The target was the sulfurtransferase TusA from Alphaproteobacteria.

Target sequence: MKDSVENYEIILDTSGTECPIPVLKARRLTSTLKDGTIVKIIATDPLAEADFQHYCSQSNYEYLSCHKQNGKIIIRYKFKNI

Starting antibody Fv, with heavy (HC) and light (LC) chains each numbered sequentially: VH: QVQLQESGPGLVKPSETLSLTCTVSGFSVSKGEWHWVRQAPGKGLEWLGVIIDGTMAVYNTPFTSRLTISVDTSKNQFSLKLSSVTAADTAVYYCARLTDSKEIHWGQGTLVTVSS VL: EIVLTQSPDFQSVTPKEKVTITCRASQSVESDLHWYQQKPDQSPKLLIKHASTLQSGIPSRFSGSGSGTDFTLTINSLEAEDAATYYCQQDYNSPITFGQGTKLEIK

Structure prediction before any mutation:
Amino acid sequence: MKDSVENYEIILDTSGTECPIPVLKARRLTSTLKDGTIVKIIATDPLAEADFQHYCSQSNYEYLSCHKQNGKIIIRYKFKNI
Amino acid sequence: QVQLQESGPGLVKPSETLSLTCTVSGFSVSKGEWHWVRQAPGKGLEWLGVIIDGTMAVYNTPFTSRLTISVDTSKNQFSLKLSSVTAADTAVYYCARLTDSKEIHWGQGTLVTVSS
Amino acid sequence: EIVLTQSPDFQSVTPKEKVTITCRASQSVESDLHWYQQKPDQSPKLLIKHASTLQSGIPSRFSGSGSGTDFTLTINSLEAEDAATYYCQQDYNSPITFGQGTKLEIK
């Protein structure tokens, strides 16, 4: 039960890269994702929160959360096929 | 099956605005990565910028004050405007869909000469 | 900005010989390094994506290797049609950059 959520999480570390690279890497990953996959973005670009909110809105993905941890920006969203 | 074709004037006067259009067929311009790249005669390739999903435009640093990339979804086109041009802006300009999914496509390129 | 430096700038080559072109990045690009071929008056054509993935329709005599900062494009048994300028390109970080190019001619 609880372990099934972890099987859908993909981590994309974009630390050290700047706009537009974090979003481009996330977009390029989608061809390998299954519907419902949770994508966890690790970023250091201060624009990442706004960029991913916009990306999810335009793509109709479910934006889940953003928080800072250890000097990094951690973003989660749910991928939707369609 | 995705095809890109540049169009616009081949000659632009110094200090004026260079304006080019890329017509996209086989895919909607409102989704994906749409890049502009140029190549001065006898020189290498220089990335100018990208527009992502029709709304997020990002420009290479030397061009941030002069370059605008935009989309026209009704015509399925994306465009480049480069203001205050000089002879240094003479180049072949390519529109391209770079490093996306399974499809990487370039337009055939259009030469723009900046001259009086 | 990540600078890509190719070697050599120019090479005159006999058909059927092996050709090696290198690309060195000023900092790690992991495997986000791609190779293009450009013939006169043509747009660039993608040969190799992600350092080593040969693109559909590209002859098997082309191969790529490397990761991090040092990358190699190899042509195993050069054909006359391979006379062109070759560019490496990275999209690991912004801005996207290209190498200065390597021109191959047939002897």
């Amino acid at each position: 039960m609880k372990d099934s959520v972890e099987n859908y999480e993909i981590i994309l570390d974009t630390s050290g890269t700047e706009c537009p690279i974090p979003v481009l890497k996330a977009r390029r990953l989608t061809s390998t994702l299954k519907d419902g996959t949770i994508v966890k973005i690790i970023a250091t670009d201060p624009l990442a929160e706004a960029d991913f909110q916009h990306y999810c809105s335009q793509s109709n993905y479910e934006y889940l959360s953003c928080h800072k941890q250890n000097g990094k920006i951690i973003i989660r969203y749910k991928f939707k096929n369609i | 099956q995705v095809q890109l074709q540049e169009s616009g004037p081949g000659l632009v006067k110094p200090s004026e605005t260079l304006s080019l259009t890329c017509t996209v067929s086989g895919f909607s311009v409102s989704k994906g990565e749409w890049h502009w790249v140029r190549q001065a005669p006898g020189k290498g390739l220089e990335w100018l910028g990208v527009i992502i999903d029709g709304t997020m435009a990002v420009y290479n640093t030397p061009f941030t004050s002069r370059l605008t990339i935009s989309v026209d979804t009704s015509k399925n086109q994306f465009s480049l405007k480069l203001s205050s041009v000089t002879a240094a802006d003479t180049a072949v300009y390519y529109c391209a869909r770079l490093t996306d999914s399974k499809e990487i496509h370039w337009g055939q390129g259009t030469l723009v000469t900046v001259s009086s | 900005e990540i600078v890509l430096t190719q070697s050599p700038d120019f090479q005159s080559v006999t058909p059927k010989e092996k050709v090696t072109i290198t690309c060195r990045a000023s900092q790690s690009v992991e495997s986000d390094l791609h190779w293009y071929q450009q013939k006169p008056d043509q747009s660039p054509k993608l040969l190799i994506k992600h350092a080593s993935t040969l693109q559909s329709g590209i002859p098997s005599r082309f191969s790529g290797s490397g990761s991090g900062t040092d990358f190699t494009l190899t042509i195993n048994s050069l054909e006359a049609e391979d006379a062109a300028t070759y560019y490496c390109q990275q999209d690991y970080n912004s801005p996207i950059t290209f190498g200065q190019g390597t021109k191959l001619e047939i002897k």

All structures and binding outcomes here were computed, not measured.

## Mutant 1: HC 58 and 101

The swaps were HC Val58Ile and HC Ser101Val, and the predicted outcome was a loss of affinity. In the parent (the best design so far), HC Val58 in CDR-H2 rested against target Cys19 and Pro20, while HC Ser101 had no stable contact. The mutant could not be placed reliably, so its contacts offered no explanation.

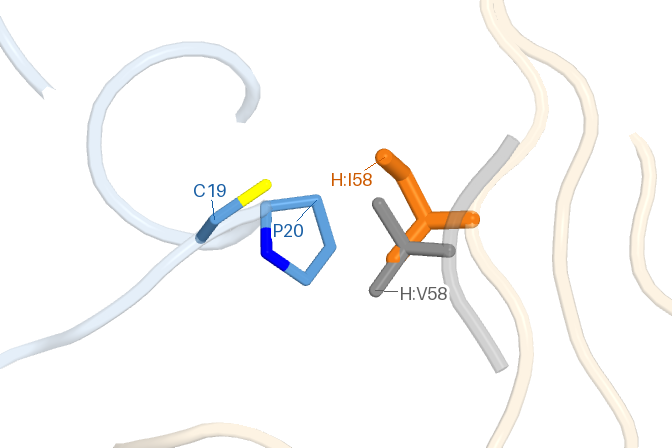
HC Val58Ile near target Cys19 and Pro20, with the old side chain gray, the new one orange and target residues blue. In every panel, a dashed line is a polar contact in that particular model; the description keeps to bonds found in a majority of the models.

## Mutant 2: HC 33 and 55

With HC Glu33Asp and HC Thr55Asn, the model suggested lower affinity. HC Glu33 in CDR-H1 had touched target Leu24 and formed salt bridges with Arg27 and Arg28, while HC Thr55 had hydrogen-bonded to target His54. Aspartate may be too short to span those arginines, but the mutant's pose was too uncertain to tell.

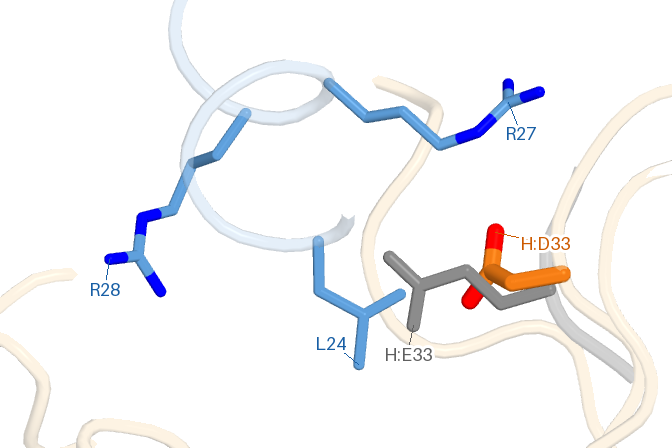
HC Glu33Asp with target Leu24, Arg27 and Arg28.

## Mutant 3: HC 58 and 98

Incorporating HC Val58Tyr and HC Leu98Val was predicted to boost affinity greatly, and this mutant became the parent. The tyrosine still covered target Cys19 and Pro20 and added a hydrogen bond to Asp51. HC 98 in CDR-H3 only grazed target Arg28 before and after. Aromatic rings stack well on proline, making tyrosine a plausible contributor, though this pair did not separate the swaps.

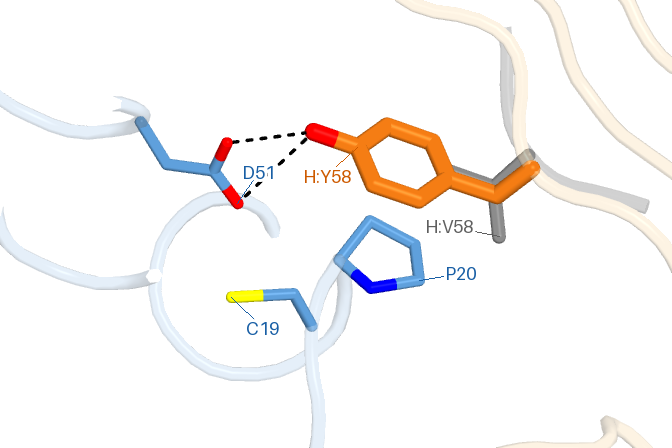
HC Val58Tyr with target Cys19, Pro20 and Asp51.

## Mutant 4: HC 99 and LC 92

With HC Thr99Arg and LC Tyr92Arg, modelled binding came out weaker than the parent's. HC 99 lost its backbone hydrogen bond to target Arg28. LC 92 in CDR-L3 traded its backbone bond to target Lys25 for contact with Thr17. Extra positive charge probably suited this basic target helix poorly.

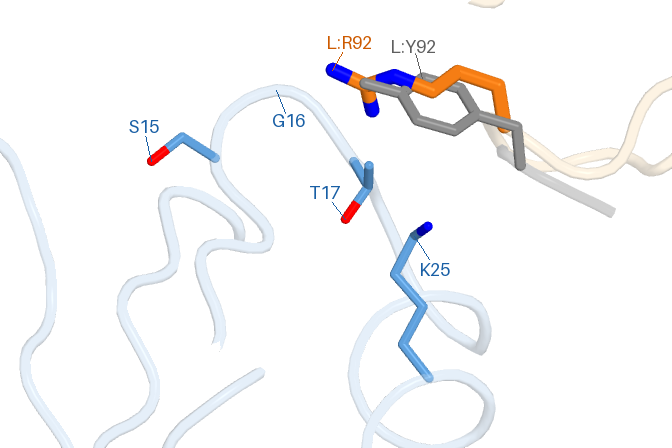
LC Tyr92Arg with target Ser15, Gly16, Thr17 and Lys25.

## Mutant 5: LC 92 and 93

For LC Tyr92Phe plus LC Asn93Asp, the prediction was essentially unchanged affinity, so the parent stayed. LC Phe92 kept the backbone bond to target Lys25, which needs no hydroxyl, and also leaned on that residue. LC Asp93 held on to target Thr17 and the Glu18 backbone but lost asparagine's hydrogen bond to Gly16.

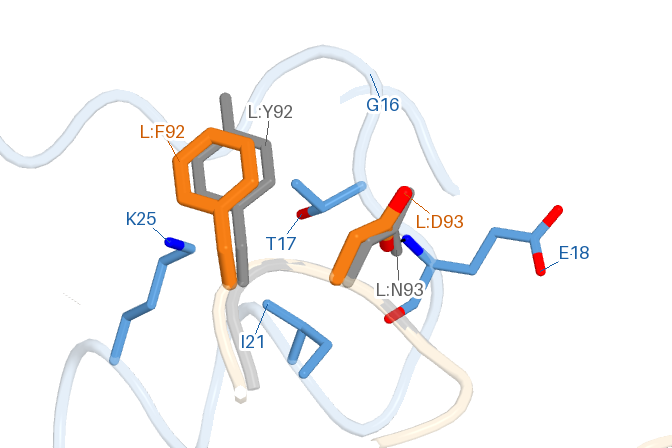
LC Asn93Asp and LC Tyr92Phe with target Gly16, Thr17, Glu18 and Lys25.

## Mutant 6: HC 58

The model suggested that HC Tyr58Leu left affinity lower than before. Leucine still touched target Pro20 but lost Cys19 and the hydrogen bond to Asp51. As a single swap, this isolated the position: a hydrophobic side chain alone apparently could not replace the larger ring.

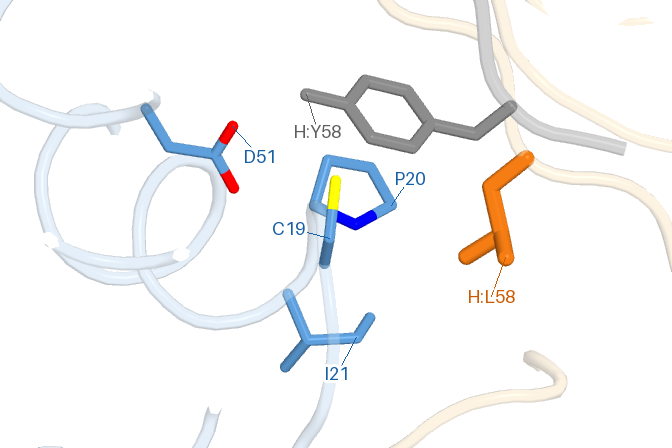
HC Tyr58Leu with target Cys19, Pro20, Ile21 and Asp51.

## Mutant 7: HC 58 and LC 94

Combining HC Tyr58Ile and LC Ser94Val was predicted to reduce affinity. Like leucine, isoleucine retained only target Pro20. LC Val94 settled against target Ile21, which serine had merely brushed, but that seemingly did not make up for the missing ring.

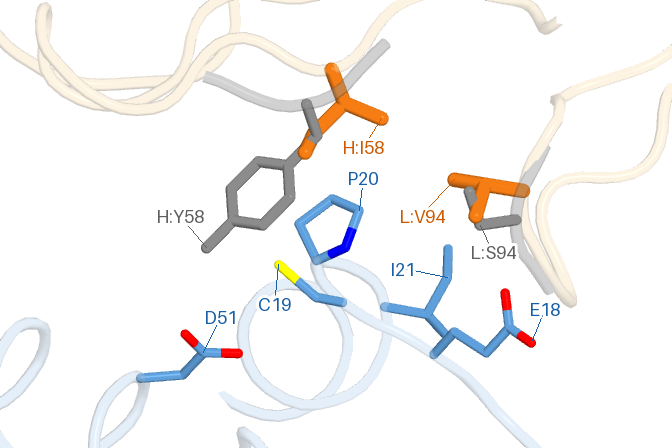
HC Tyr58Ile and LC Ser94Val with target Cys19, Pro20, Ile21 and Asp51.

## Mutant 8: HC 100

With HC Asp100Asn, computed binding came out about equal to the parent's, and the swap was not kept. This CDR-H3 residue stayed against target Arg27 but exchanged their salt bridge for a hydrogen bond to target Thr30. The new bond may have offset the lost charge.

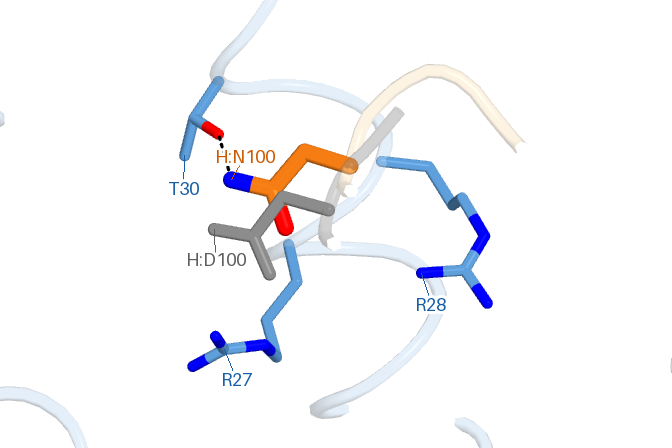
HC Asp100Asn with target Arg27, Arg28 and Thr30.

## Mutant 9: LC 93

Next came LC Asn93Gln, with a predicted loss of affinity. Asparagine had lain against target Thr17 and hydrogen-bonded to the backbone of Gly16 and Glu18. Glutamine kept only the Gly16 bond, suggesting that its extra methylene put the amide out of register with this loop.

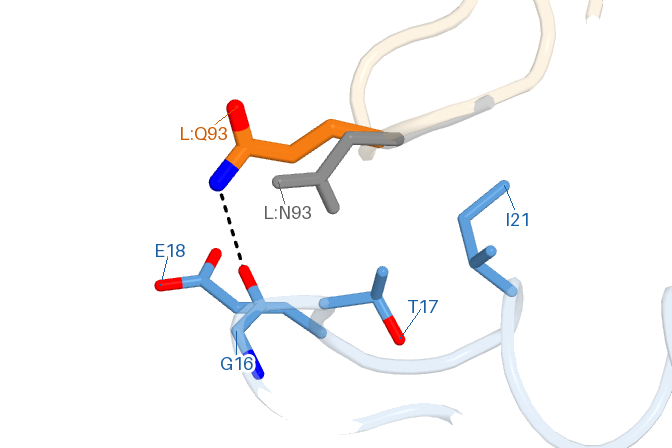
LC Asn93Gln with target Gly16, Thr17, Glu18 and Ile21.

## Mutant 10: HC 102 and LC 94

For HC Lys102Tyr with LC Ser94Arg, the model suggested higher affinity, and both were carried forward. Each old residue had only skimmed the target. HC Tyr102 now lay against target Arg28, a more natural partner for a ring than for another cation. LC Arg94 formed a salt bridge with target Glu18 and a hydrogen bond to the Cys19 backbone. Either swap, or both, could explain the gain.

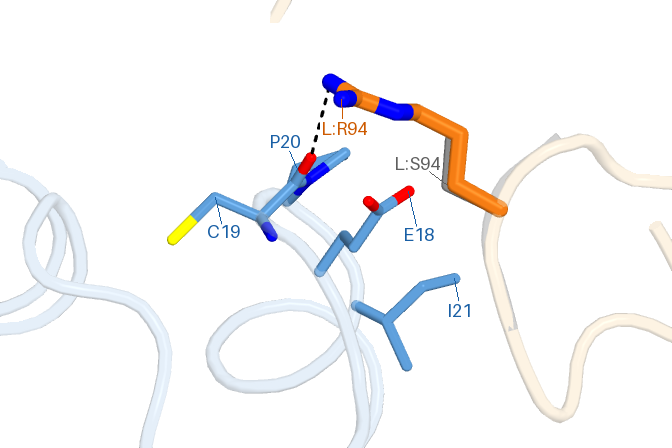
LC Ser94Arg with target Glu18, Cys19, Pro20 and Ile21.

## Mutant 11: HC 53

Introducing HC Asp53Arg was predicted to boost affinity, giving a new parent. The aspartate in CDR-H2 had paired with target Arg27 and touched Gln58. Arginine gave up that salt bridge but hydrogen-bonded to target Tyr55, Ser59 and Tyr61, lying along Tyr55, Gln58 and Ser59. Its reach and hydrogen-bond donors probably suited this hydroxyl-rich patch. Meanwhile, HC Glu33 picked up a salt bridge to target Arg27.

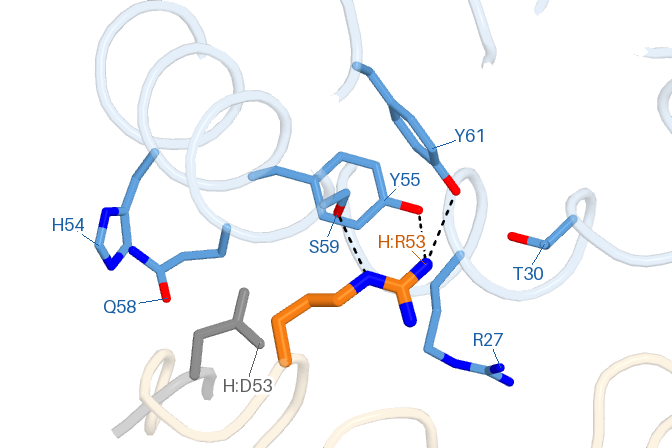
HC Asp53Arg with target Arg27, Tyr55, Gln58, Ser59 and Tyr61.

## Mutant 12: HC 53 and 55

With HC Arg53Asp and HC Thr55Asp, predicted binding came out weaker than the parent's. HC 53 regained its salt bridge to target Arg27 but lost the network around Tyr55, Ser59 and Tyr61. HC 55 moved its hydrogen bond from target Gln58 to His54. This fitted a preference for arginine at HC 53, although the second swap may have contributed.

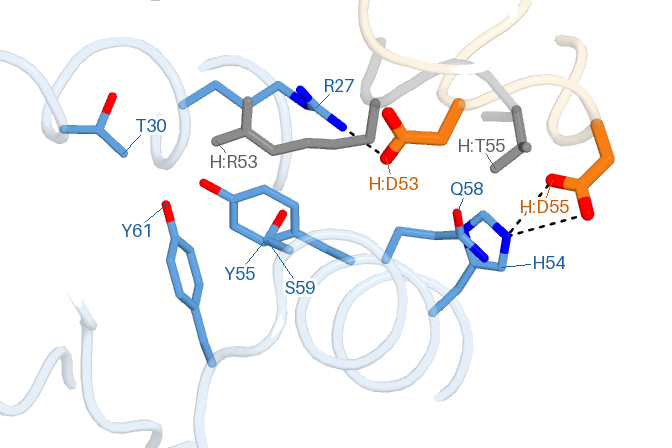
HC Arg53Asp and HC Thr55Asp with target Arg27, His54, Tyr55, Gln58, Ser59 and Tyr61.

## Mutant 13: HC 56 and LC 93

The swaps were HC Met56Gln and LC Asn93Tyr, and the predicted outcome was a large loss of affinity. Methionine had nestled against target His54, Tyr55 and Gln58, where the more polar glutamine found no lasting contact. LC Tyr93 still touched target Thr17 but lost the bonds to the Gly16 and Glu18 backbone. Disturbing both patches at once may explain the size of the drop.

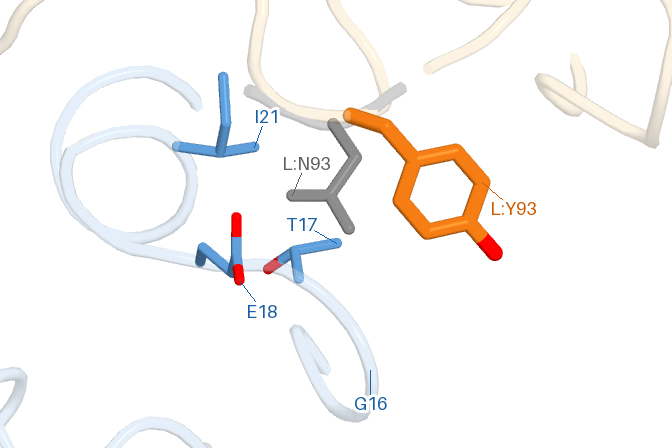
LC Asn93Tyr with target Gly16, Thr17, Glu18 and Ile21.

## Mutant 14: HC 58 and LC 92

The model suggested that HC Tyr58Trp and LC Tyr92Phe together left affinity higher, and both were kept. Tryptophan retained target Pro20 and Val23 while giving up Cys19 and Asp51, so the ring seemed to matter more than tyrosine's hydrogen bond. LC 92 went from glancing contacts to resting on target Gly16 and Thr17. Neither swap was tested alone.

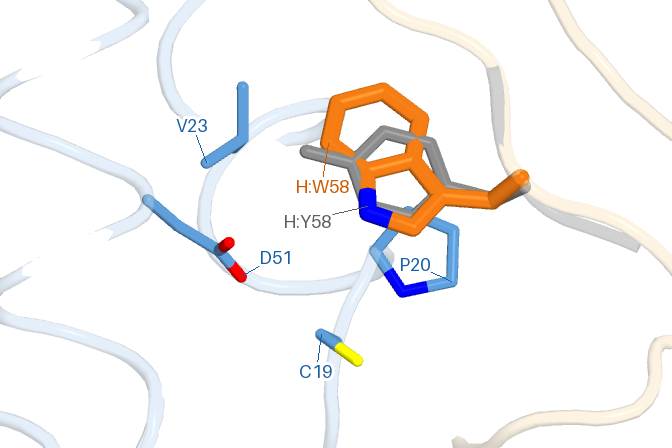
HC Tyr58Trp with target Cys19, Pro20, Val23 and Asp51.

## Mutant 15: HC 33 and 55

Incorporating HC Glu33Asp and HC Thr55Gln was predicted to reduce affinity sharply. HC Asp33 kept target Arg27 but lost Leu24 and the salt bridge to Arg28. HC 55 switched from target Gln58 to His54, and HC Arg53 ended up near the like charge of target Arg27. Both mutants carrying HC Asp33 fared worse, hinting that glutamate's length mattered, but both also changed HC 55.

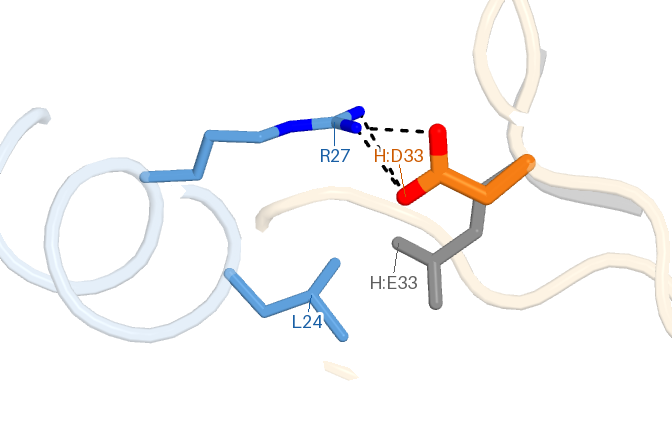
HC Glu33Asp with target Leu24 and Arg27, the old binder overlaid on the new pose.

## Mutant 16: HC 98 and 99

With HC Val98Arg and HC Thr99Glu, modelled binding came out far weaker than the parent's. HC Val98 had made a backbone hydrogen bond to target Arg27, and HC Thr99 had lightly touched target Arg27 and Arg28. No dependable pose emerged, leaving the cause unclear.

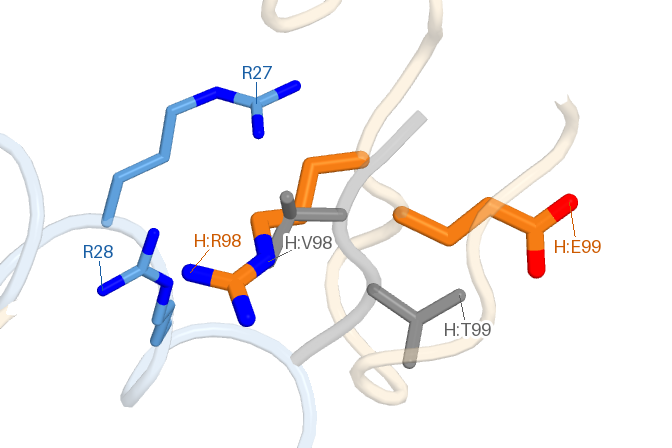
HC Val98Arg and HC Thr99Glu with target Arg27 and Arg28.

## What the predictions favored

Mutant 14 was the best overall, with a confidently modelled interface and far stronger predicted binding than the start. It carried HC Asp53Arg, Val58Trp, Leu98Val and Lys102Tyr, plus LC Tyr92Phe and Ser94Arg.

Final sequence: VH: QVQLQESGPGLVKPSETLSLTCTVSGFSVSKGEWHWVRQAPGKGLEWLGVIIRGTMAWYNTPFTSRLTISVDTSKNQFSLKLSSVTAADTAVYYCARVTDSYEIHWGQGTLVTVSS VL: EIVLTQSPDFQSVTPKEKVTITCRASQSVESDLHWYQQKPDQSPKLLIKHASTLQSGIPSRFSGSGSGTDFTLTINSLEAEDAATYYCQQDFNRPITFGQGTKLEIK

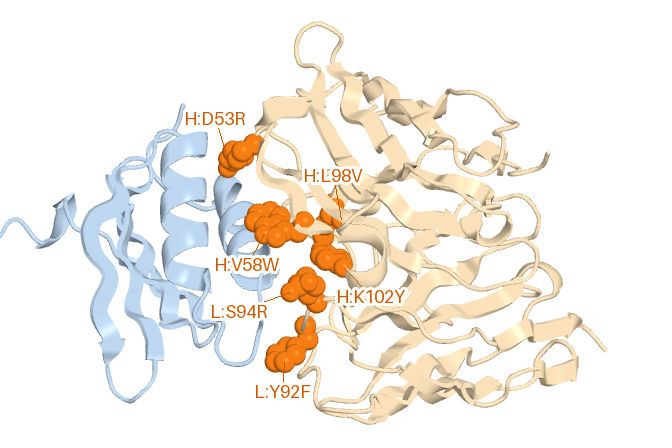
The final complex, with the target pale blue, the binder pale orange and side chains that differ from the start as orange spheres.

The clearest predicted preferences were an aromatic ring at HC 58, over target Pro20 and Val23, and arginine at HC 53, reaching target Tyr55, Ser59 and Tyr61. LC 93 favored a short polar side chain, asparagine or aspartate, against the target loop around Thr17.

The target's basic helix was met by acids: HC Glu33, HC Asp100 and LC Asp91 at its Arg27 and Arg28, and LC Asp32 at its Lys25. HC 100 also tolerated asparagine when tested. Paired swaps gave less direct support for glutamate at HC 33, methionine at HC 56, rings at HC 102 and LC 92, and arginine at LC 94, which ended up against target Cys19 and Pro20 without its earlier salt bridge.

The predictions argued against aliphatic residues at HC 58 and longer ones at LC 93. More tentatively, they disfavored shortening HC 33, making HC 56 polar, or placing arginine at HC 98 or 99 beside the target's own arginines.